The site on this biotin--[biotin carboxyl-carrier protein] ligase is made of loops and short helical stretches, where small nonpolar side chains lie among exposed backbone groups and a few charges. A binder has to cover the greasy parts without stranding polar atoms that water would otherwise satisfy. The binder here is a nanobody, and both chains are numbered sequentially rather than by an antibody scheme. All structures and binding effects come from computation, not measurement.

Target: MIATDLLSVEGIRRGLGASTVGRQLYLFGEVQSTNVALRSLAREGAVEGTVVLAESQRAGRGRLGREWFSPSGVNLYASVLFRPHFAPRQAPCFSFIASLAAADAVKELGPSPAIKWPNDLLVDRKKVAGSLVECATRGDEIEFLILGIGINVNVPLSALRAALGLAGVNATSLAAVLGQEVDRNALAASYLTHLDGWARRYKAGGPEPILAAWRERDILTGRRIEVRGEGGGFEGRALGVDGDGHLLVDDSHGQRHIALSEEIRILE

Starting nanobody: QVQLQESGGGLVQAGGSLRLSCAASGNTSNIYEMGWYRQAPGKEREFVAAIIRSGIAFYADSVKGRFTISRDNAKNTVYLQMNSLKPEDTAVYYCASGDGKYWGQGTQVTVSS

The two are predicted to dock like this:
Amino acid sequence: MIATDLLSVEGIRRGLGASTVGRQLYLFGEVQSTNVALRSLAREGAVEGTVVLAESQRAGRGRLGREWFSPSGVNLYASVLFRPHFAPRQAPCFSFIASLAAADAVKELGPSPAIKWPNDLLVDRKKVAGSLVECATRGDEIEFLILGIGINVNVPLSALRAALGLAGVNATSLAAVLGQEVDRNALAASYLTHLDGWARRYKAGGPEPILAAWRERDILTGRRIEVRGEGGGFEGRALGVDGDGHLLVDDSHGQRHIALSEEIRILE
Amino acid sequence: QVQLQESGGGLVQAGGSLRLSCAASGNTSNIYEMGWYRQAPGKEREFVAAIIRSGIAFYADSVKGRFTISRDNAKNTVYLQMNSLKPEDTAVYYCASGDGKYWGQGTQVTVSS
Repeated sequence: MIATDLLSVEGIRRGLGASTVGRQLYLFGEVQSTNVALRSLAREGAVEGTVVLAESQRAGRGRLGREWFSPSGVNLYASVLFRPHFAPRQAPCFSFIASLAAADAVKELGPSPAIKWPNDLLVDRKKVAGSLVECATRGDEIEFLILGIGINVNVPLSALRAALGLAGVNATSLAAVLGQEVDRNALAASYLTHLDGWARRYKAGGPEPILAAWRERDILTGRRIEVRGEGGGFEGRALGVDGDGHLLVDDSHGQRHIALSEEIRILE
Repeated sequence: QVQLQESGGGLVQAGGSLRLSCAASGNTSNIYEMGWYRQAPGKEREFVAAIIRSGIAFYADSVKGRFTISRDNAKNTVYLQMNSLKPEDTAVYYCASGDGKYWGQGTQVTVSS
């Protein structure tokens, strides 16, 4: 275990209070990905609420096989272990708690974030965070669920553009938005505290409190969007999410579609 | 308004060194990130290095280990120390704010073989 110059277990724990999420914290200098590291711990019996953080990731993972740019010392890469009793088809809705918790933590800094289905957190229409849920299942049951997040905290815009290419300039960082460096220990503690709160609300009331809160932050509903899948795409008007956390879209011919994990581009 | 002025360019033999400076003037209090870009004849402008206010630096792969970006916040000046220069480093070097809003006029760096 290597302590870093900026993140510290003690600094994060100081802000957590009585949170179940984060009662066990592992902080690494570098991992392949925080989801991968936490999956290993989960298979060794790690308890619900175990957190893995890293200063950098060699192969950070995003949706659809994409890489998450994970430079050292400037961002937040965190994965949290859950052992829920709900069915695997409920995992997409449950996973919304990462975006909700990140939105709560970012709002405390001043910005008004929005959520782009399924997992992107935006400030000023540019991505500042993305989350990734991974499950281990046995039959119809979830053995464990790993909920990872990457947040662009202090990374400079030029580094984001260089890593993501010319077409990928739709990313930003919290520091770039605010014009000043953000305390990553405080942000991590805030995120984990809010995540614990949303996880408890899901446990107490099921998916509906999560869906209601998510819809309040949704940037897509009512807008024309492009839905891109592996075999091609289509355009339509976003109608919001259904009870399973899937996106409903009406195309230009009046046909209703359900998007499960496709890439979405806002057209207007 | 912010104005950026590069200096320190010139002609140098391969393997040599140069230090570029970028002086910022005007209302610089809201500039979080400064960077260096370069453009060789007939090529697109490319990222070289960036530095944030706290001093954390980022580099293009082509210059890692050879170039060092630094800043002096008291002087509102950003530096690019360029060591082990190669002919491929020949370009006009531009200082810019991270959001791309402010650009300097550029300074020529020429590395002879």

The starting design is the first lead. Its Phe47, Ile52, Ile56 and Phe58 cover a patch formed by target Pro71, Val74, Pro156, Ser158, Ala159 and Ala162. Its Tyr32, Arg53 and Ser54 meet the target loop from Gly179 to Glu181, and its Glu33 hydrogen-bonds to target Leu157 and Ser158.

Round 1. Introducing Tyr32 to Phe, Ser54 to His and Phe58 to Trp into the binder sharply lowers its predicted affinity. The model cannot place the variant reliably, so its contacts are unknown. The mutations remove the hydroxyls that bond to the target's Asn154 backbone and Glu181, and enlarge the ring against target Pro71 and Val74. Any of these could be responsible.

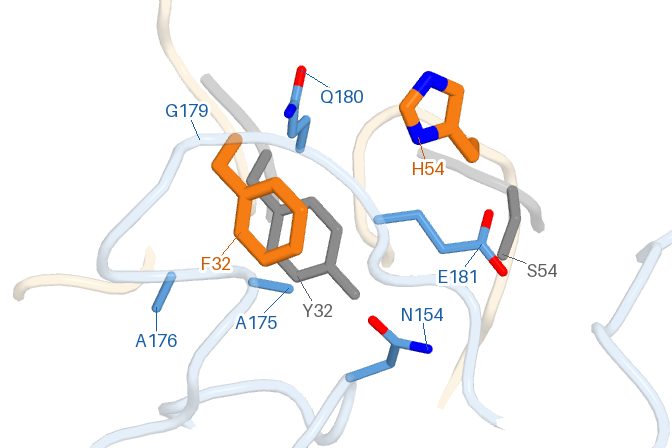
Tyr32 to Phe and Ser54 to His near target Asn154 and Glu181, with old side chains in gray, new ones in orange and target residues in blue. Throughout, dashed lines are the polar contacts of just the one model drawn; the text follows the consensus of the predictions, so the two can differ.

Round 2. On this prediction, Ser54 to Thr, Phe58 to Gln and Asp99 to Glu would make binding weaker. Thr54 keeps the hydrogen bond to target Glu181, and Glu99 gains a salt bridge with target Arg161. Gln58 bonds to the target's Ser72 backbone but gives up the ring's contact with Pro71 and Val74. That lost nonpolar cover may outweigh the polar gains, though the mutations are not tested separately.

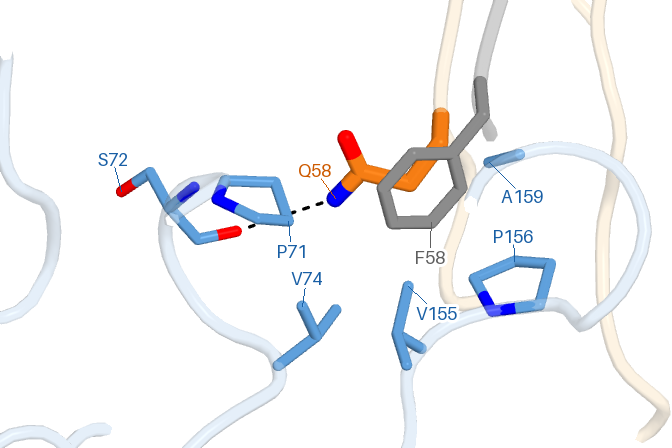
Phe58 to Gln among target Pro71, Ser72, Val74 and Pro156.

Round 3. The variant with Gly98 to Phe and Asp99 to Leu, both in CDR3, is predicted to bind worse. Phe98 reaches target Gly179 and Leu99 rests on target Leu157. However, the backbone hydrogen bond from binder position 98 to target Arg161 disappears, as does Glu33's bond to the target's Leu157 backbone. The added grease apparently fails to repay these losses.

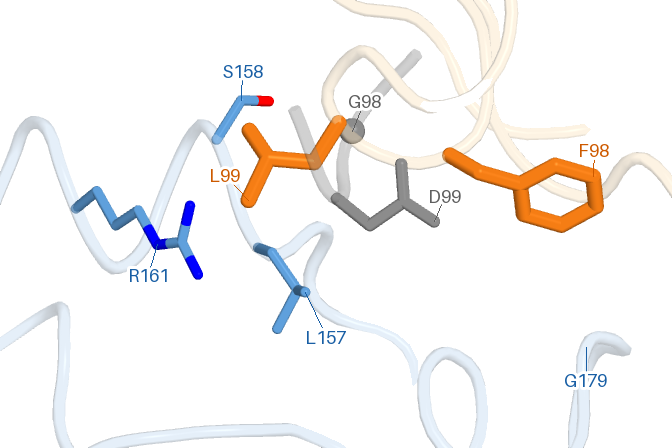
Gly98 to Phe and Asp99 to Leu near target Leu157, Arg161 and Gly179.

Round 4. In silico, affinity with Tyr32 to Phe, Glu33 to Asp and Ser54 to Arg falls far below that of the current lead. No trustworthy complex emerges. The shorter Asp33 may not reach target Leu157 and Ser158, while the other two mutations remove the hydroxyls that bond to target Asn154 and Glu181. Their effects cannot be separated.

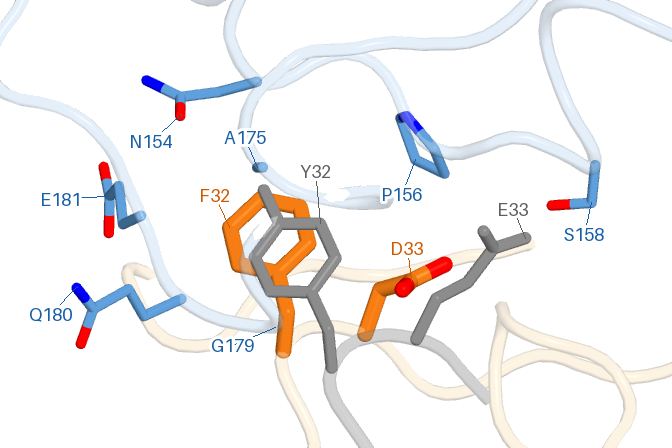
Tyr32 to Phe and Glu33 to Asp near target Asn154, Pro156 and Ser158.

Round 5. Introducing Ile56 to Thr and Gly98 to Ile leaves predicted affinity about the same, and the lead stands. Thr56, branched like isoleucine, still touches target Val74. Ile98 loses the backbone bond to target Arg161 and finds no lasting partner. This suggests that the bond is dispensable and that its loss alone does not explain round 3.

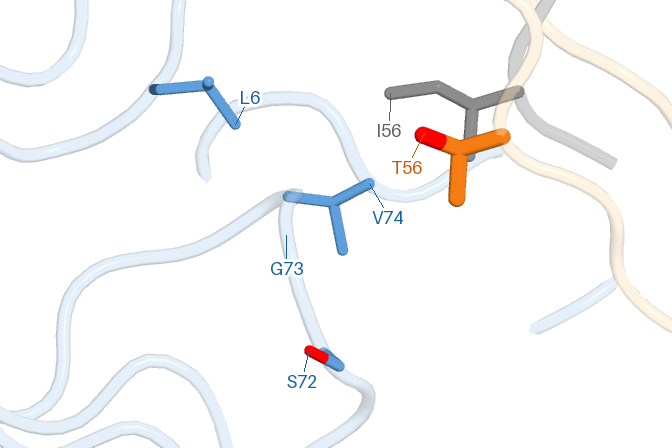
Ile56 to Thr beside target Gly73 and Val74.

Round 6. On this prediction, Ala50 to Val in CDR2 would make binding much stronger. Alanine only grazes target Ser158, whereas valine sits against both Ser158 and Pro156. Its two extra methyl groups probably fill a gap over the proline ring without burying anything polar. This variant becomes the current lead.

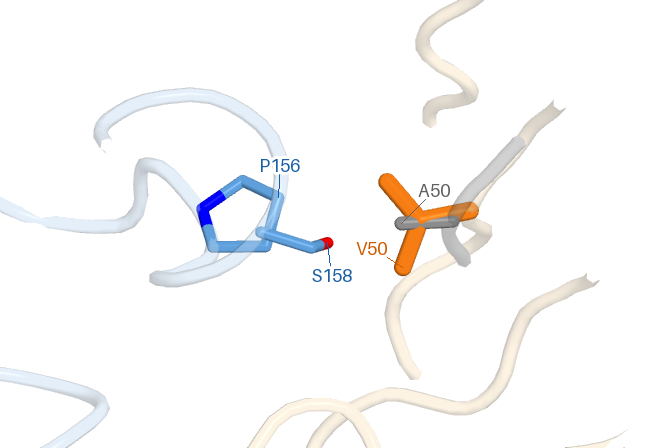
Ala50 to Val beside target Pro156 and Ser158.

Round 7. The variant with Tyr32 to Phe, Arg53 to Phe and Phe58 to Ser is expected to bind far worse. Its position on the target is uncertain. It lacks the side-chain groups that bond to the backbones of target Asn154 and Gly179, and serine is too small to replace the ring spanning target Pro71, Val74, Pro156 and Ala159.

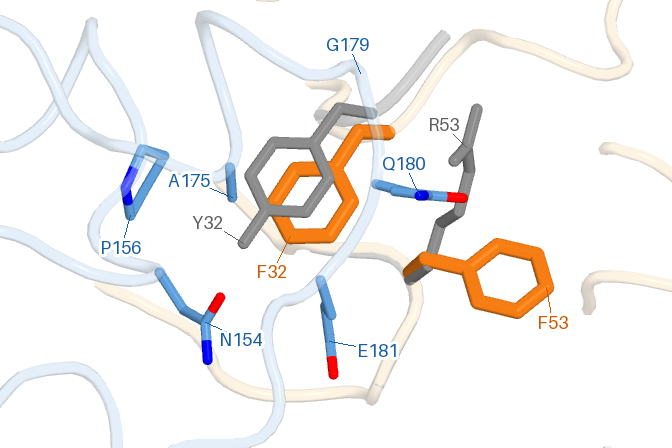
Tyr32 to Phe and Arg53 to Phe near target Asn154 and Gly179, with the variant laid onto the earlier design's pose.

Round 8. In silico, affinity with Tyr32 to Leu and Val50 to Ala declines steeply, and no dependable binding mode is found. Returning to Ala50 undoes the gain of round 6, while Leu32 cannot offer a flat ring to target Ala175, Gln180 and Glu181. Both probably contribute.

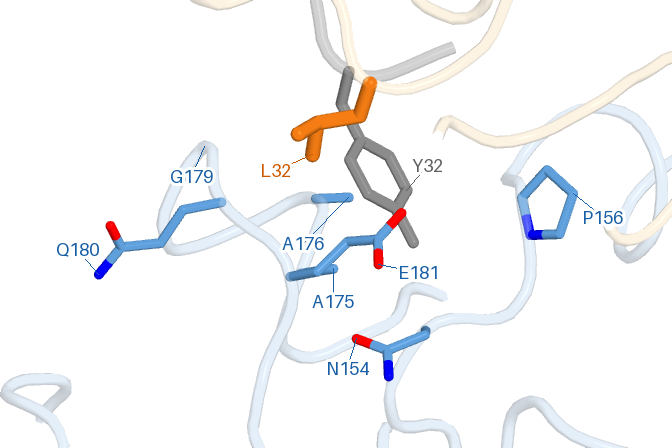
Tyr32 to Leu near target Asn154, Ala175 and Gln180.

Round 9. Introducing Tyr32 to Glu, Glu33 to Asp and Ser54 to Thr greatly lowers predicted affinity. The model settles on no clear arrangement. Glu32 would replace an aromatic surface with a negative charge near target Glu181, a plausible source of repulsion, but the shortened Asp33 and the bulkier Thr54 may also matter.

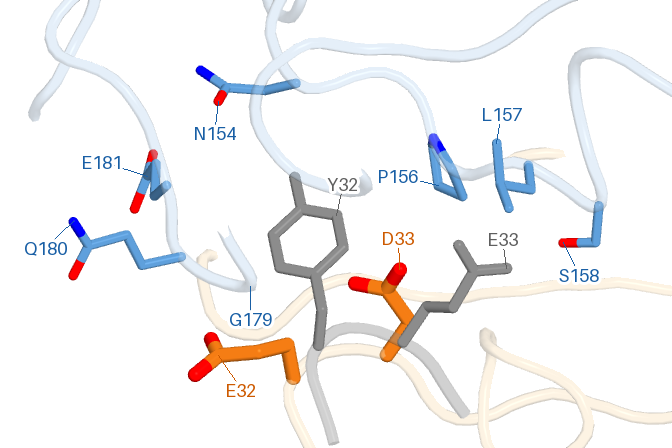
Tyr32 to Glu and Glu33 to Asp near target Pro156, Ser158 and Glu181.

Round 10. On this prediction, Arg53 to Ser and Ser54 to Arg would make binding stronger. Ser53 trades a bond to the target's Gly179 backbone for one to Glu181. Arg54 lies against target Thr4 and forms salt bridges with Asp5 and Glu181, so shifting the positive charge along CDR2 appears to suit this acidic corner. Elsewhere, Glu33 loses its hydrogen bonds to target Leu157 and Ser158, and Asp99 picks up the Leu157 backbone. Both mutations enter the current lead.

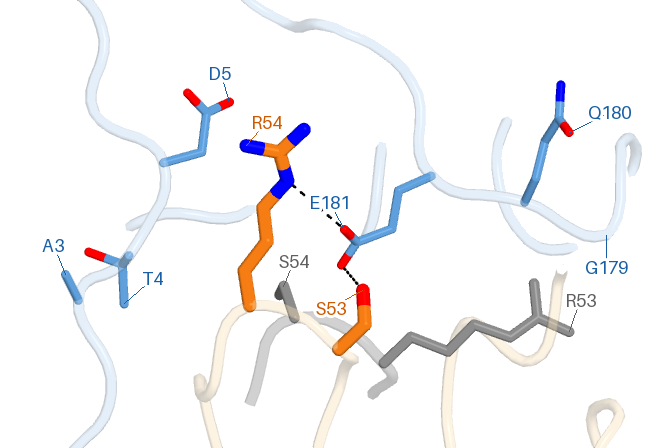
Arg53 to Ser and Ser54 to Arg near target Thr4, Asp5 and Glu181.

Round 11. The Phe58 to Tyr variant is predicted to bind far worse, with no credible docked structure. The only addition is a hydroxyl on the ring that rests on target Pro71, Val74, Pro156 and Ala159. The likely explanation is that this snug, nonpolar spot has no room or no partner for it.

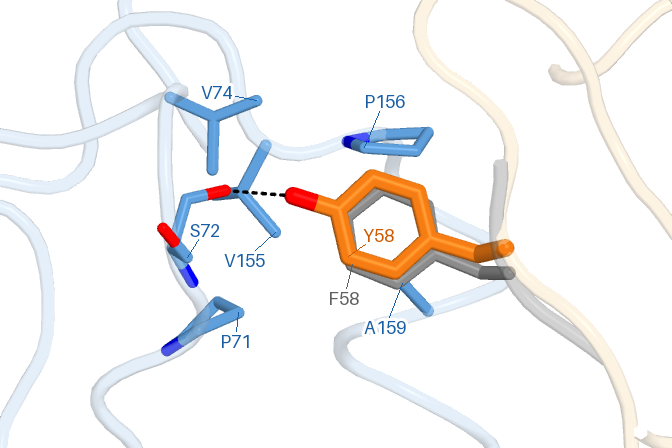
Phe58 to Tyr among target Pro71, Val74, Pro156 and Ala159.

Round 12. In silico, affinity with Arg54 to Ser, Gly55 to Asn and Asp99 to Glu improves over the current lead. The salt bridges from binder position 54 are gone, but Ser53 and Ser54 now each hold target Glu181 through both backbone and side-chain hydrogen bonds, and Ile52 also touches it. The longer Glu99 keeps the bond to the target's Leu157 backbone and reaches Ala176. Asn55 makes no lasting contact. No single mutation can be credited, though the salt bridges seem replaceable. All three are carried forward.

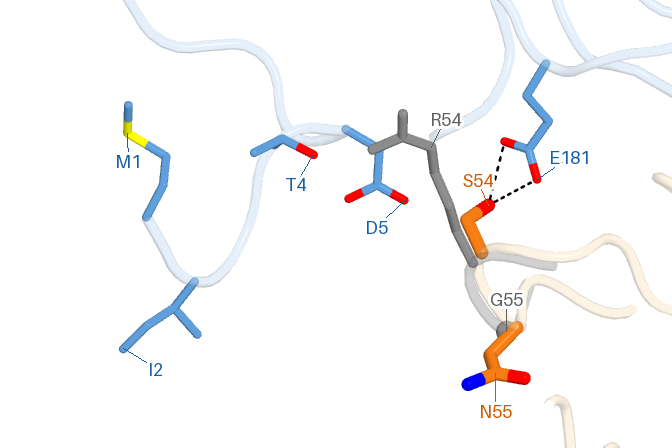
Arg54 to Ser and Gly55 to Asn near target Ile2, Asp5 and Glu181.

Round 13. Introducing Tyr32 to Ser sharply lowers predicted affinity. In the current lead, the tyrosine no longer bonds to target Asn154 but lies across Ala175, Ala176, Gly179, Gln180 and Glu181. Serine touches only target Gln180. This isolated mutation points to the ring's broad cover as the important feature, one that a hydroxyl on a short side chain cannot replace.

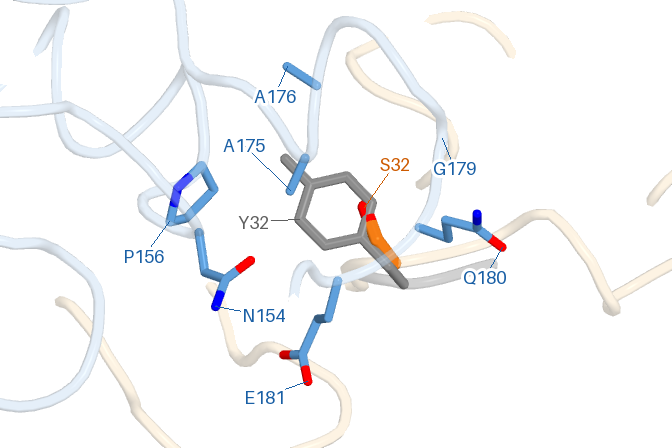
Tyr32 to Ser beside target Ala175, Ala176 and Gln180.

Round 14. On this prediction, Ser53 to Val would make little difference to binding, and the lead is unchanged. Val53 loses the hydrogen bonds to target Glu181 and only brushes it. The contacts do not explain why this costs so little, though Ser54 may be enough to hold the glutamate.

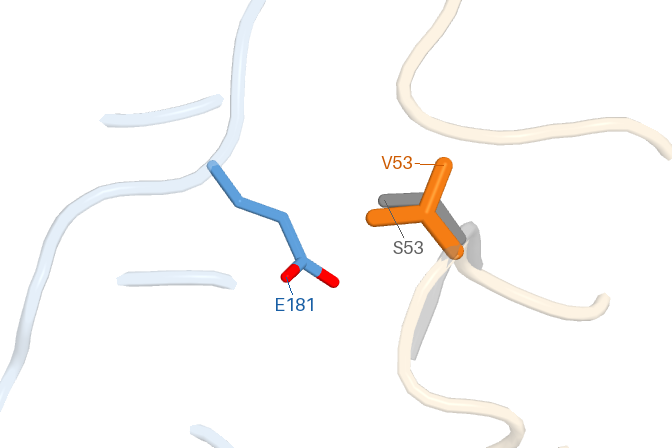
Ser53 to Val beside target Glu181.

The best design is the one from round 12. It differs from the start by Ala50 to Val, Arg53 to Ser, Gly55 to Asn and Asp99 to Glu, with position 54 back to serine. It is predicted to bind far better than the start, and its interface is modelled with confidence.

Final nanobody: QVQLQESGGGLVQAGGSLRLSCAASGNTSNIYEMGWYRQAPGKEREFVAVIISSNIAFYADSVKGRFTISRDNAKNTVYLQMNSLKPEDTAVYYCASGEGKYWGQGTQVTVSS

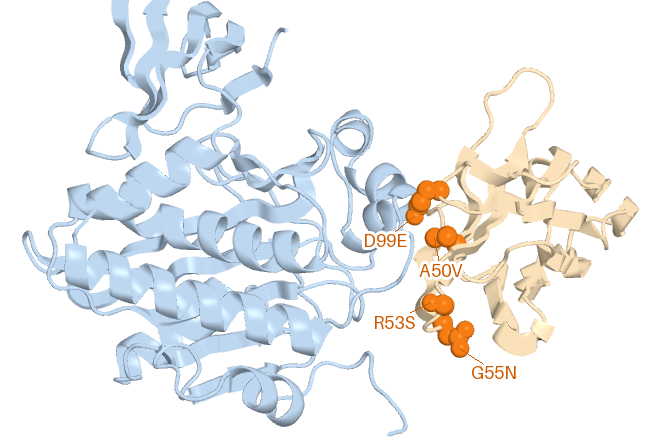
The final complex, with the target in pale blue, the binder in pale orange and side chains that differ from the start as orange spheres.

The predictions favor close nonpolar packing around target Pro156. Binder Val50 gives the clearest single gain, working alongside Ile52 and Phe58, while Phe47 covers target Ser158 and Ala162. Binder position 58 is best left as phenylalanine, since even an added hydroxyl is costly. Position 32 favors tyrosine across the target surface from Ala175 to Glu181. Every variant replacing it fares far worse, although only serine is tested alone.

Around this core, the predictions favor hydrogen-bond partners for target Glu181, with serine at binder position 54 in the best design and some latitude at 53. An acidic side chain at binder position 99 can bond to the target's Leu157 backbone, and position 56 appears to tolerate threonine. The changes to avoid are shrinking Val50, replacing the ring at 32 or 58, and making 98 and 99 bulky and hydrophobic together.